Editing a minibinder against a Sphingomonas ATPase

A proline set in a helix, with glycines and hydrophobic side chains around it, marks the site on this target, an ATPase from Sphingomonas. Nearby lie another helical proline and loops bearing a histidine, a tyrosine and a methionine.

The target sequence is: MRLSLLALPLFLATPAPAEIVRASDTNFATRHKLTIAAPPAKVWETLIQPARWWDGAHTYSGSAANLTLDARPGGCWCEKTASGGVEHMRVVYLAANDTLRLTGGLGPLQAMPVIAVLTVTLKPSGAGTELTASYAVAGPGLAGIAAPVDGVLGGQWTRLKAAAER

The starting binder is: MKLSKEEKRELLKFLEERMKYLMKRIKRRGPSSASRKDWKLYWKYFFLFIEVKQELLEDEAAEQ

A model of the two together, with the target as the first chain:
């Protein structure tokens, strides 16, 4: 008996992570999990400075340099614009190097009557970090919105990984 | 000129399909000037998609 199937190439491209946890007209959740080759303290320091990693193309002002995050309860993930500003999210819980939780409708969800919670957790993983980001949204008119949200957020977490690993 | 509810539903379907196509192309190409252009367009479609959905919700509420 010979298992010549031993020569079958393993698809080294990992399957896409499960990014949409649930989706309906009134509720959706996305989840992203990344391994980052940097310790939790460095990932945290990067995370709380969104100007260093958030894509400026996904801002109201066109520049990530206008983003700030006040990392304390009640603190704002804010953007300055030429004529005003945006509160993208507000901090509702944090444990440094461990968990950041915010509320707010990201991007065009700002104009929707929804409640949204972003939770980012950092766990040590060898010399690096396992980051999990969960975004849950509830409210009317959400059919078809999970996929675009998942796409934007996935791109942003990938940028955070790259920034934290420098 | 306002779109009918049916026209709004068709526009949502079109935008959803366009966003799926753009996301696939972005992932395939990786970082590049072409991918940056696709990201900008994706963002514009996403804002329009949300705007049309809100209008449709308002139209449906007005018919109650």
């Amino acid at each position: 008996m010979r298992l010549s199937l031993l020569a079958l190439p393993l698809f080294l491209a990992t399957p896409a992570p499960a990014e949409i946890v649930r989706a309906s007209d009134t509720n959706f959740a996305t989840r992203h999990k990344l391994t980052i080759a940097a310790p939790p303290a460095k990932v945290w320091e990067t995370l709380i400075q969104p100007a260093r990693w958030w894509d400026g193309a996904h801002t109201y002002s066109g520049s990530a340099a206008n983003l700030t995050l006040d990392a304390r309860p009640g603190g704002c993930w804010c953007e300055k614009t030429a004529s005003g500003g945006v509160e993208h999210m507000r901090v509702v819980y944090l444990a440094a190097n461990d968990t950041l939780r915010l509320t707010g409708g990201l991007g065009p969800l700002q104009a929707m009557p929804v409640i949204a919670v972003l939770t980012v957790t950092l766990k040590p993983s060898g010399a690096g970090t396992e980051l999990t980001a969960s975004y849950a949204v509830a409210g009317p008119g959400l059919a078809g919105i999970a996929a675009p949200v998942d796409g934007v957020l996935g791109g942003q977490w990938t940028r955070l990984k790259a920034a934290a690993e420098r | 000129m306002k779109l009918s509810k049916e026209e709004k539903r068709e526009l949502l379907k079109f935008l959803e399909e366009r966003m799926k196509y753009l996301m696939k192309r972005i992932k395939r190409r990786g970082p590049s000037s072409a991918s940056r252009k696709d990201w900008k367009l994706y963002w514009k479609y996403f804002f329009l998609f949300i705007e049309v959905k809100q209008e449709l919700l308002e139209d449906e509420a007005a018919e109650q």

All structures and changes in binding here are computed, not measured. The binder has 64 residues and meets the target mainly through its second helix. Every edit is to the binder, and each mutant is made from, and compared with, the best design so far.

Suppose phenylalanine 46 to glutamine, phenylalanine 49 to tyrosine and lysine 53 to valine are introduced. Binder Phe46 rests against target Pro108, Pro148, Val149 and Val152, and Phe49 against target Gly144 and Ile145. Binder Lys53 touches target Ile145 and hydrogen-bonds to the Ala143 backbone. What happens to binding?

It probably weakens, so the starting design stays. The mutant cannot be placed reliably on the target. Lost hydrophobic contact and a lost hydrogen bond are both plausible causes, but the edits cannot be separated.

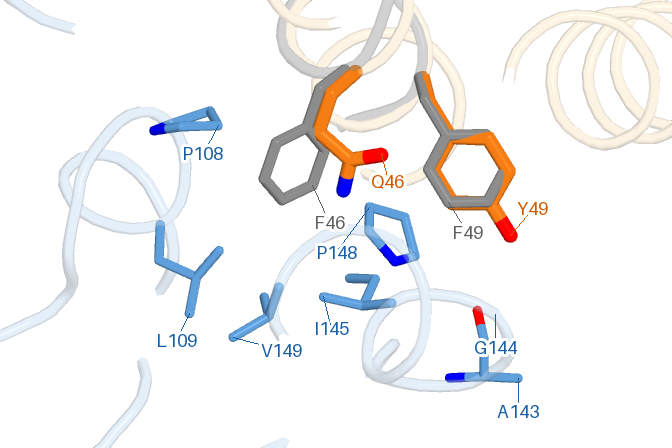
Phenylalanine 46 to glutamine and phenylalanine 49 to tyrosine are laid onto the earlier design's pose, with old side chains gray, new ones orange and target residues, including Pro108, Ile145 and Pro148, blue. Throughout, dashed lines are the polar contacts of just the one model drawn; the text counts only contacts that most of the models share.

Binder Trp39 lies against target Gly151 and Val152, while Phe46 and Phe49 cover the target patch around Pro108, Ile145 and Pro148. Does combining tryptophan 39 to serine, phenylalanine 46 to tryptophan and phenylalanine 49 to threonine reduce binding?

Yes, predicted binding falls, and the edits are dropped. No dependable pose emerges. Removing two aromatic side chains while enlarging another may spoil the fit.

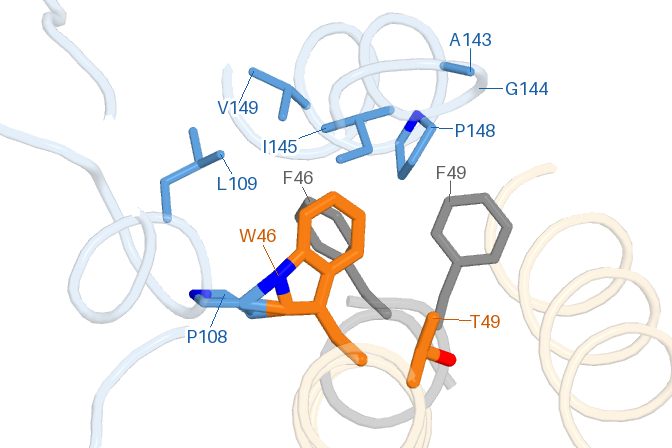
Phenylalanine 46 to tryptophan and phenylalanine 49 to threonine appear with target Pro108, Ile145 and Pro148.

Assume tyrosine 42 to phenylalanine, phenylalanine 46 to arginine and phenylalanine 49 to tyrosine are introduced. Binder Tyr42 touches target Pro148 and Val152 and hydrogen-bonds to that proline's backbone, beside the patch the phenylalanines cover. Is binding predicted to drop?

Yes, it is predicted to drop, and the starting design remains. Again the pose is uncertain. A charged arginine on a hydrophobic surface is a reasonable suspect, though the other edits may contribute.

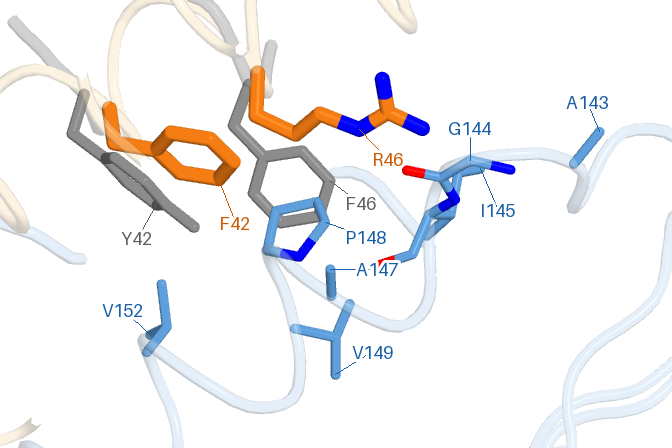
Phenylalanine 46 to arginine and tyrosine 42 to phenylalanine appear with target Pro148, Val149 and Val152.

Binder Lys40 only grazes target Ala57, and Gln54 brushes target Ala111 and Met112. How would you characterise the impact of lysine 40 to histidine with glutamine 54 to serine on the bound state?

Its computed stability is about the same, and neither edit is kept. Binder His40 settles against target Ala57, while Ser54 just reaches target Ala111. These peripheral contacts may count for little.

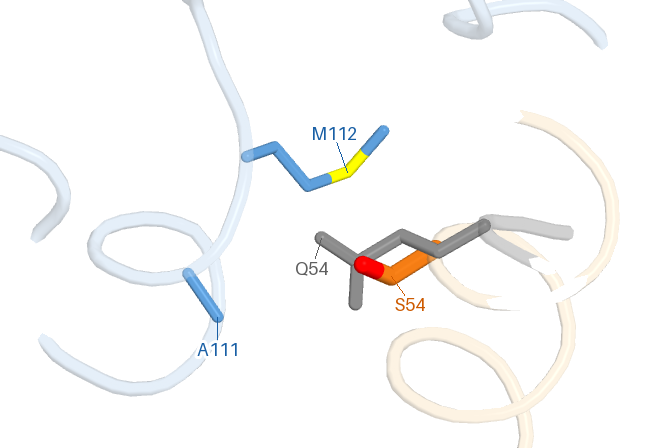
Glutamine 54 to serine is shown beside target Ala111 and Met112.

Consider tyrosine 42 to histidine, replacing the binder residue that touches target Pro148 and Val152 and hydrogen-bonds to the Pro148 backbone. Keep or toss, binding-wise?

Keep; predicted binding improves, making this the best design so far. Binder His42 still touches target Pro148 but lacks the hydrogen bond, and binder Trp43 exchanges target Val152 for Thr59. A smaller ring perhaps lets the helix seat more comfortably, outweighing the lost bond.

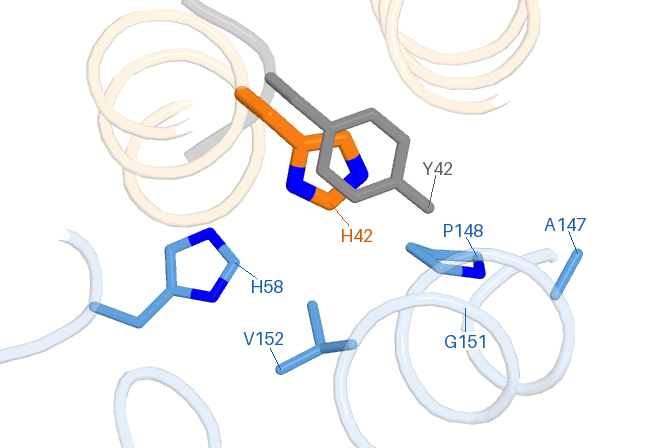
Tyrosine 42 to histidine is shown with target His58, Pro148 and Val152.

Suppose phenylalanine 47 to histidine and phenylalanine 49 to methionine are introduced. Binder Phe47 leans on target Tyr60 and Pro108, and Phe49 on target Gly144 and Ile145. What happens to binding?

It is predicted to improve greatly, and both edits carry forward. Binder His47 keeps the same partners, while Met49 only skims target Gly144 and Ile145, and Trp39 loses contact with target Gly155. The contacts do not explain so large a gain. Histidine may suit the partly polar surroundings of the target's tyrosine, and flexible methionine may ease crowding, but this mutant isolates neither.

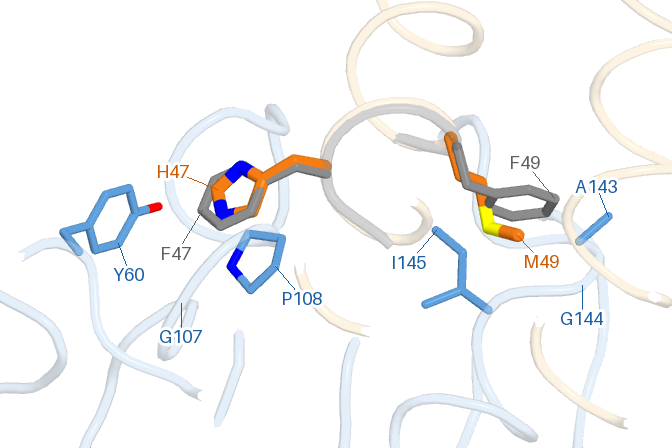
Phenylalanine 47 to histidine and phenylalanine 49 to methionine appear with target Tyr60, Pro108, Gly144 and Ile145.

Met19 reaches from the binder's first helix to target Pro148. Does methionine 19 to alanine reduce binding?

Yes, predicted binding falls sharply, so methionine stays. Binder Ala19 makes no lasting contact with the target, and Trp43 loses target Gly107. Alanine is probably too short to help enclose the proline's nonpolar ring.

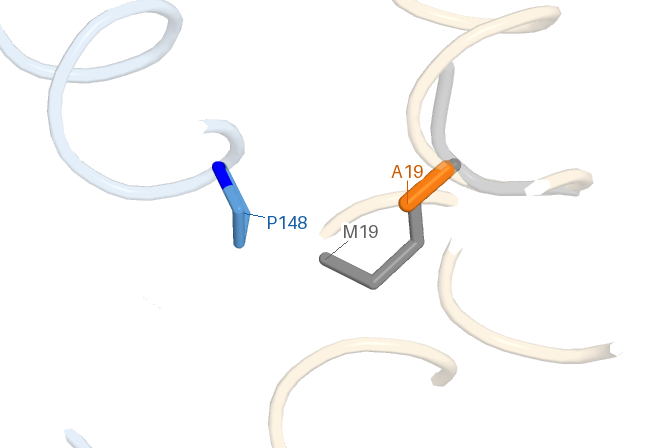
Methionine 19 to alanine is shown with target Pro148.

Assume leucine 57 to methionine is introduced, late in the binder's second helix, where the leucine touches target Pro113 and Pro140. Is binding predicted to drop?

No, it is predicted to stay level, and leucine is retained. Binder Met57 holds target Pro140 but not Pro113, and Lys53 stops resting against target Gly141. This edge seems to accept either hydrophobic side chain.

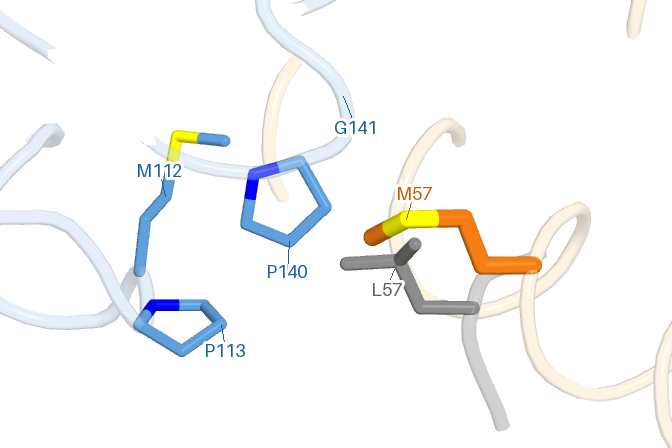
Leucine 57 to methionine is shown with target Pro113, Pro140 and Gly141.

Pro31 sits in a binder loop with no persistent target contact. How would you characterise the impact of proline 31 to glutamine on the bound state?

Its modelled stability is essentially unaltered, and the edit is left out. Binder Gln31 brushes target Gly155, probably too lightly to matter.

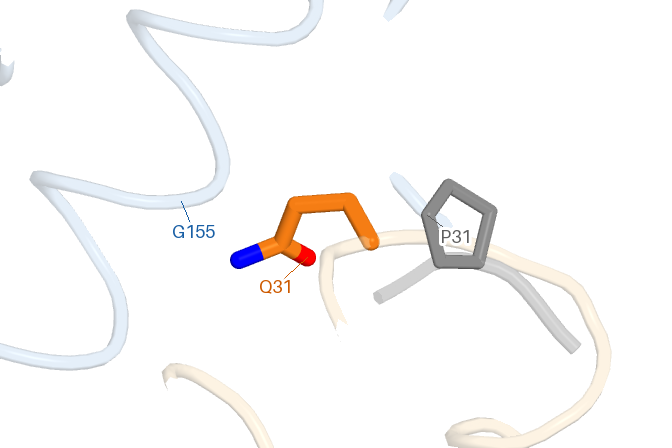
Proline 31 to glutamine is shown near target Gly155.

Binder His42 touches target Pro148. Binder Lys53 lies along target Met112, Gly141 and Ile145, hydrogen-bonding to the backbones of Gly141 and Ala143. Histidine 42 to glutamine with lysine 53 to arginine: keep or toss?

Toss; predicted binding is far worse. Binder Gln42 leaves target Pro148 and hydrogen-bonds to His58, while binder Arg53 preserves the backbone bonds and touches target Met112, Ala143 and Ile145. Uncovering the proline is a plausible cause, echoing the alanine at binder position 19, although arginine's bulk may also cost something.

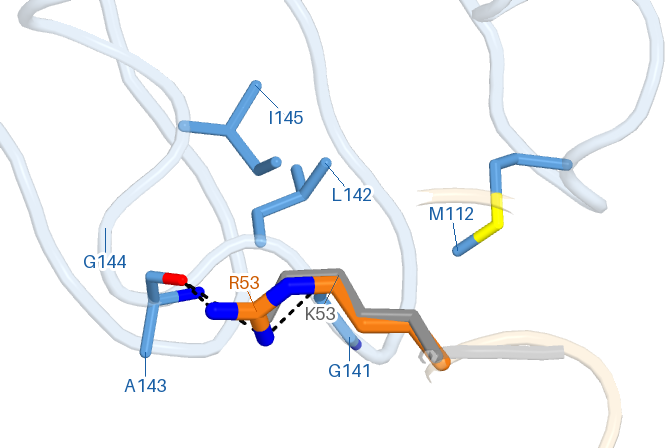
Lysine 53 to arginine is shown with target Met112, Gly141, Ala143 and Ile145.

Suppose phenylalanine 46 to tyrosine and isoleucine 50 to methionine are introduced. Binder Phe46 now nestles among target Pro108, Ile145, Pro148 and Val149, and Ile50 meets target Pro108 and Met112. What happens to binding?

It is expected to weaken greatly, and both edits are discarded. Binder Tyr46 loses target Pro148, even as Met50 adds target Leu109 and Ile145 and binder Met49 settles onto that isoleucine. A hydroxyl may be costly to bury here, or the longer side chain at position 50 may crowd the patch. Added contacts need not mean a better fit.

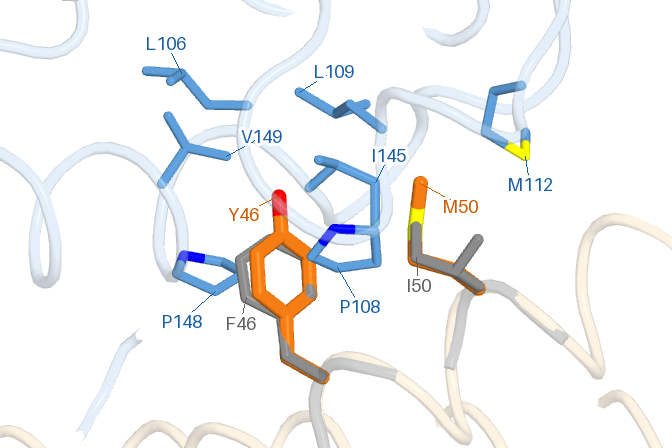
Phenylalanine 46 to tyrosine and isoleucine 50 to methionine appear with target Pro108, Leu109, Met112, Ile145 and Pro148.

Binder Gln54 now touches target Ala111 and hydrogen-bonds to its backbone. Does glutamine 54 to leucine reduce binding?

No, predicted binding holds, and the best design so far is unchanged. Binder Leu54 rests against target Met112 instead, so hydrophobic contact may roughly repay the lost hydrogen bond.

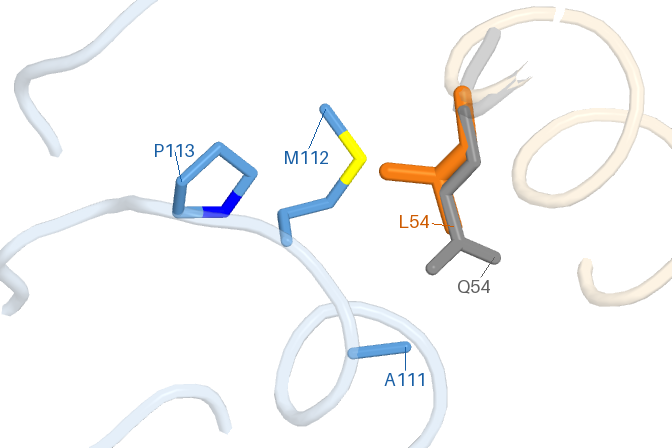
Glutamine 54 to leucine is shown with target Ala111, Met112 and Pro113.

Assume methionine 23 to glutamine, tryptophan 43 to aspartate and glutamine 54 to leucine are introduced. Met23, on the binder's first helix, touches target Gly151. Binder Trp43 spreads over target His58, Thr59, Tyr60, Gly107 and Pro108, and Gln54 bonds to target Ala111. Is binding predicted to drop?

No, it is predicted to rise, and all three edits carry forward. Binder Gln23 keeps target Gly151 and adds a hydrogen bond to the Pro148 backbone. Binder Asp43 hydrogen-bonds to target His58, which loses its bond to the backbone of binder Trp39, and Leu54 meets target Met112. Since the leucine alone changes little, the gain probably involves one or both new polar side chains.

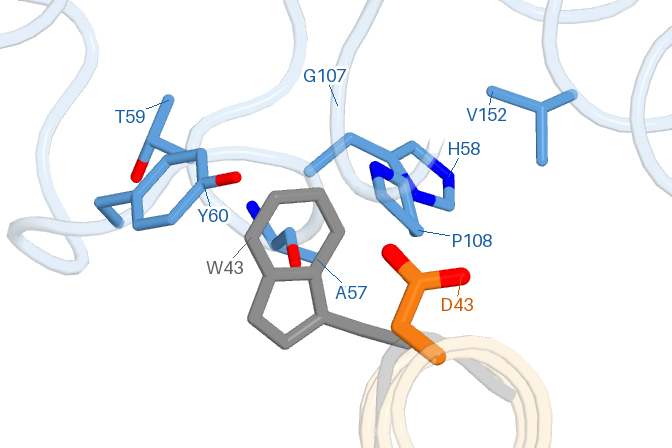
Tryptophan 43 to aspartate is shown with target His58, Thr59, Tyr60 and Pro108.

Leu12, on the binder's first helix, has no regular target partner. Binder Met49 skims target Gly144 and Ile145, and Ile50 touches target Pro108 and Met112. How would you characterise the joint impact of leucine 12 to alanine, methionine 49 to phenylalanine and isoleucine 50 to valine?

The bound state is predicted to be about as stable, and none is adopted. Binder Phe49 lies more fully on its partners, and Val50 keeps the isoleucine's. Binder Phe46 gains target Leu109 and Leu57 gains target Gly141, but binder Lys53 loses its hydrogen bond to that glycine. Gains and losses may cancel.

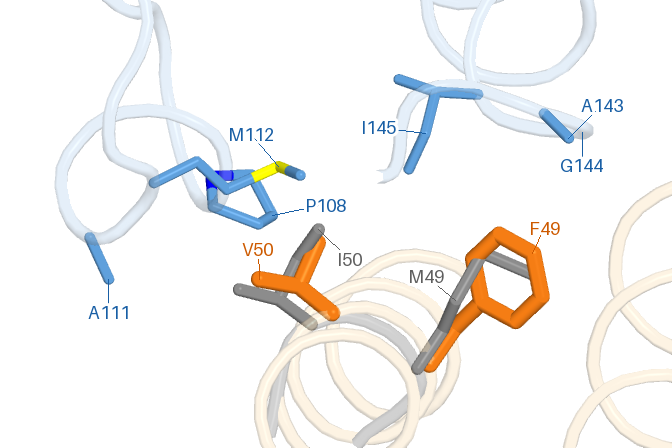
Isoleucine 50 to valine and methionine 49 to phenylalanine appear with target Pro108, Met112, Gly144 and Ile145.

Take isoleucine 50 to valine alone, where the binder meets target Pro108 and Met112. Keep or toss?

Either would do, since predicted binding hardly changes, and isoleucine stays. Binder Val50 reaches the same partners, although Leu54 loses target Met112. A slightly smaller branched side chain seems sufficient.

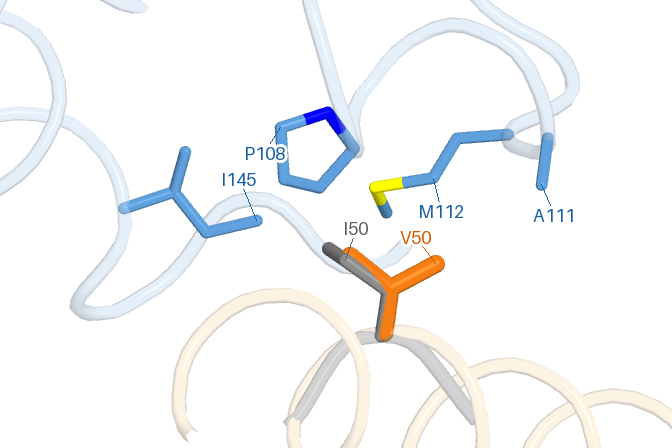
Isoleucine 50 to valine is shown with target Pro108 and Met112.

Suppose methionine 49 to phenylalanine is introduced alone, where the binder lightly touches target Gly144 and Ile145. What happens to binding?

It is predicted to weaken, so methionine stays. Binder Phe49 sits against both residues, Ile50 gains target Ile145 and Leu57 gains target Gly141. However, binder Lys53 loses target Ile145 and its hydrogen bond to the Gly141 backbone. The ring may disturb the lysine. Yet that bond also disappears without an overall penalty when binder Ala12 and Val50 accompany the ring, so the cost seems to depend on context.

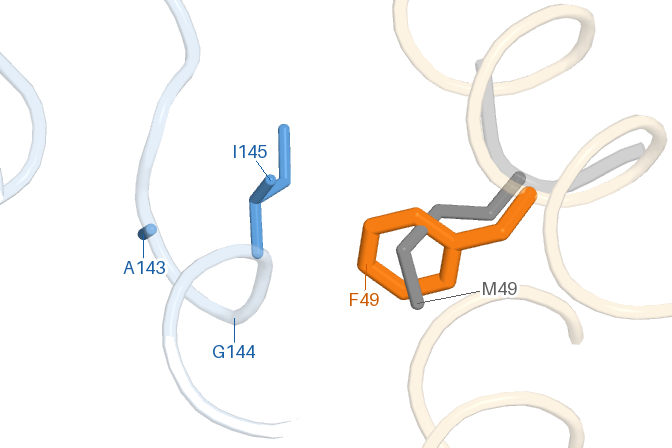
Methionine 49 to phenylalanine is shown with target Ala143, Gly144 and Ile145.

The best design overall carries methionine 23 to glutamine, tyrosine 42 to histidine, tryptophan 43 to aspartate, phenylalanine 47 to histidine, phenylalanine 49 to methionine and glutamine 54 to leucine. It is predicted to bind far better than the start, with a confidently modelled interface.

Its sequence is: MKLSKEEKRELLKFLEERMKYLQKRIKRRGPSSASRKDWKLHDKYFHLMIEVKLELLEDEAAEQ

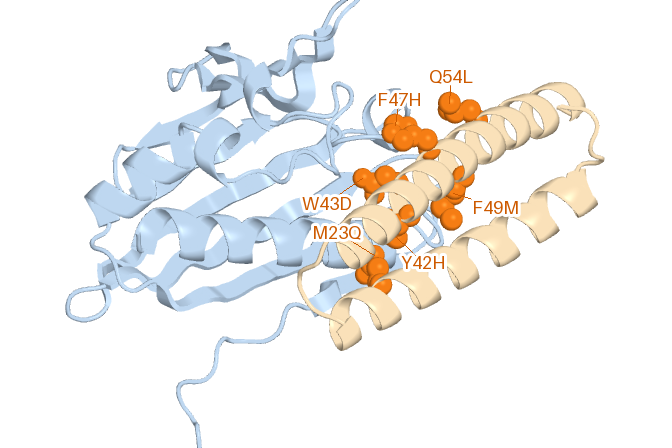
The whole final complex shows the target in pale blue and the binder in pale orange, with side chains that differ from the start as orange spheres.

The predictions favor a binder that surrounds target Pro148, using a long hydrophobic side chain at position 19, a compact histidine ring at 42 and phenylalanine at 46. Every large predicted loss coincides with one of these positions leaving that proline. Every mutant replacing binder Phe46 fares worse, though none changes it alone. Against target Pro108 and Met112, binder position 50 accepts isoleucine or valine.

Around this core, the predictions favor polar partners: binder Gln23 at the backbone of target Pro148, Asp43 at target His58, His47 beside target Tyr60, and Lys53 at the backbones of target Gly141 and Ala143. Support for each comes from combined edits. Binder Arg36 also forms a salt bridge with target Asp55, and Trp39 rests on target His58 and Val152, though their separate worth is untested. Binder positions 31, 40, 54 and 57 tolerate the replacements tried.

The predictions argue against alanine at binder position 19 and favor methionine over phenylalanine at 49, at least beside Ile50. Less certainly, they argue against polar, charged or larger side chains at 46, and against giving up contact with target Pro148 for a hydrogen bond elsewhere.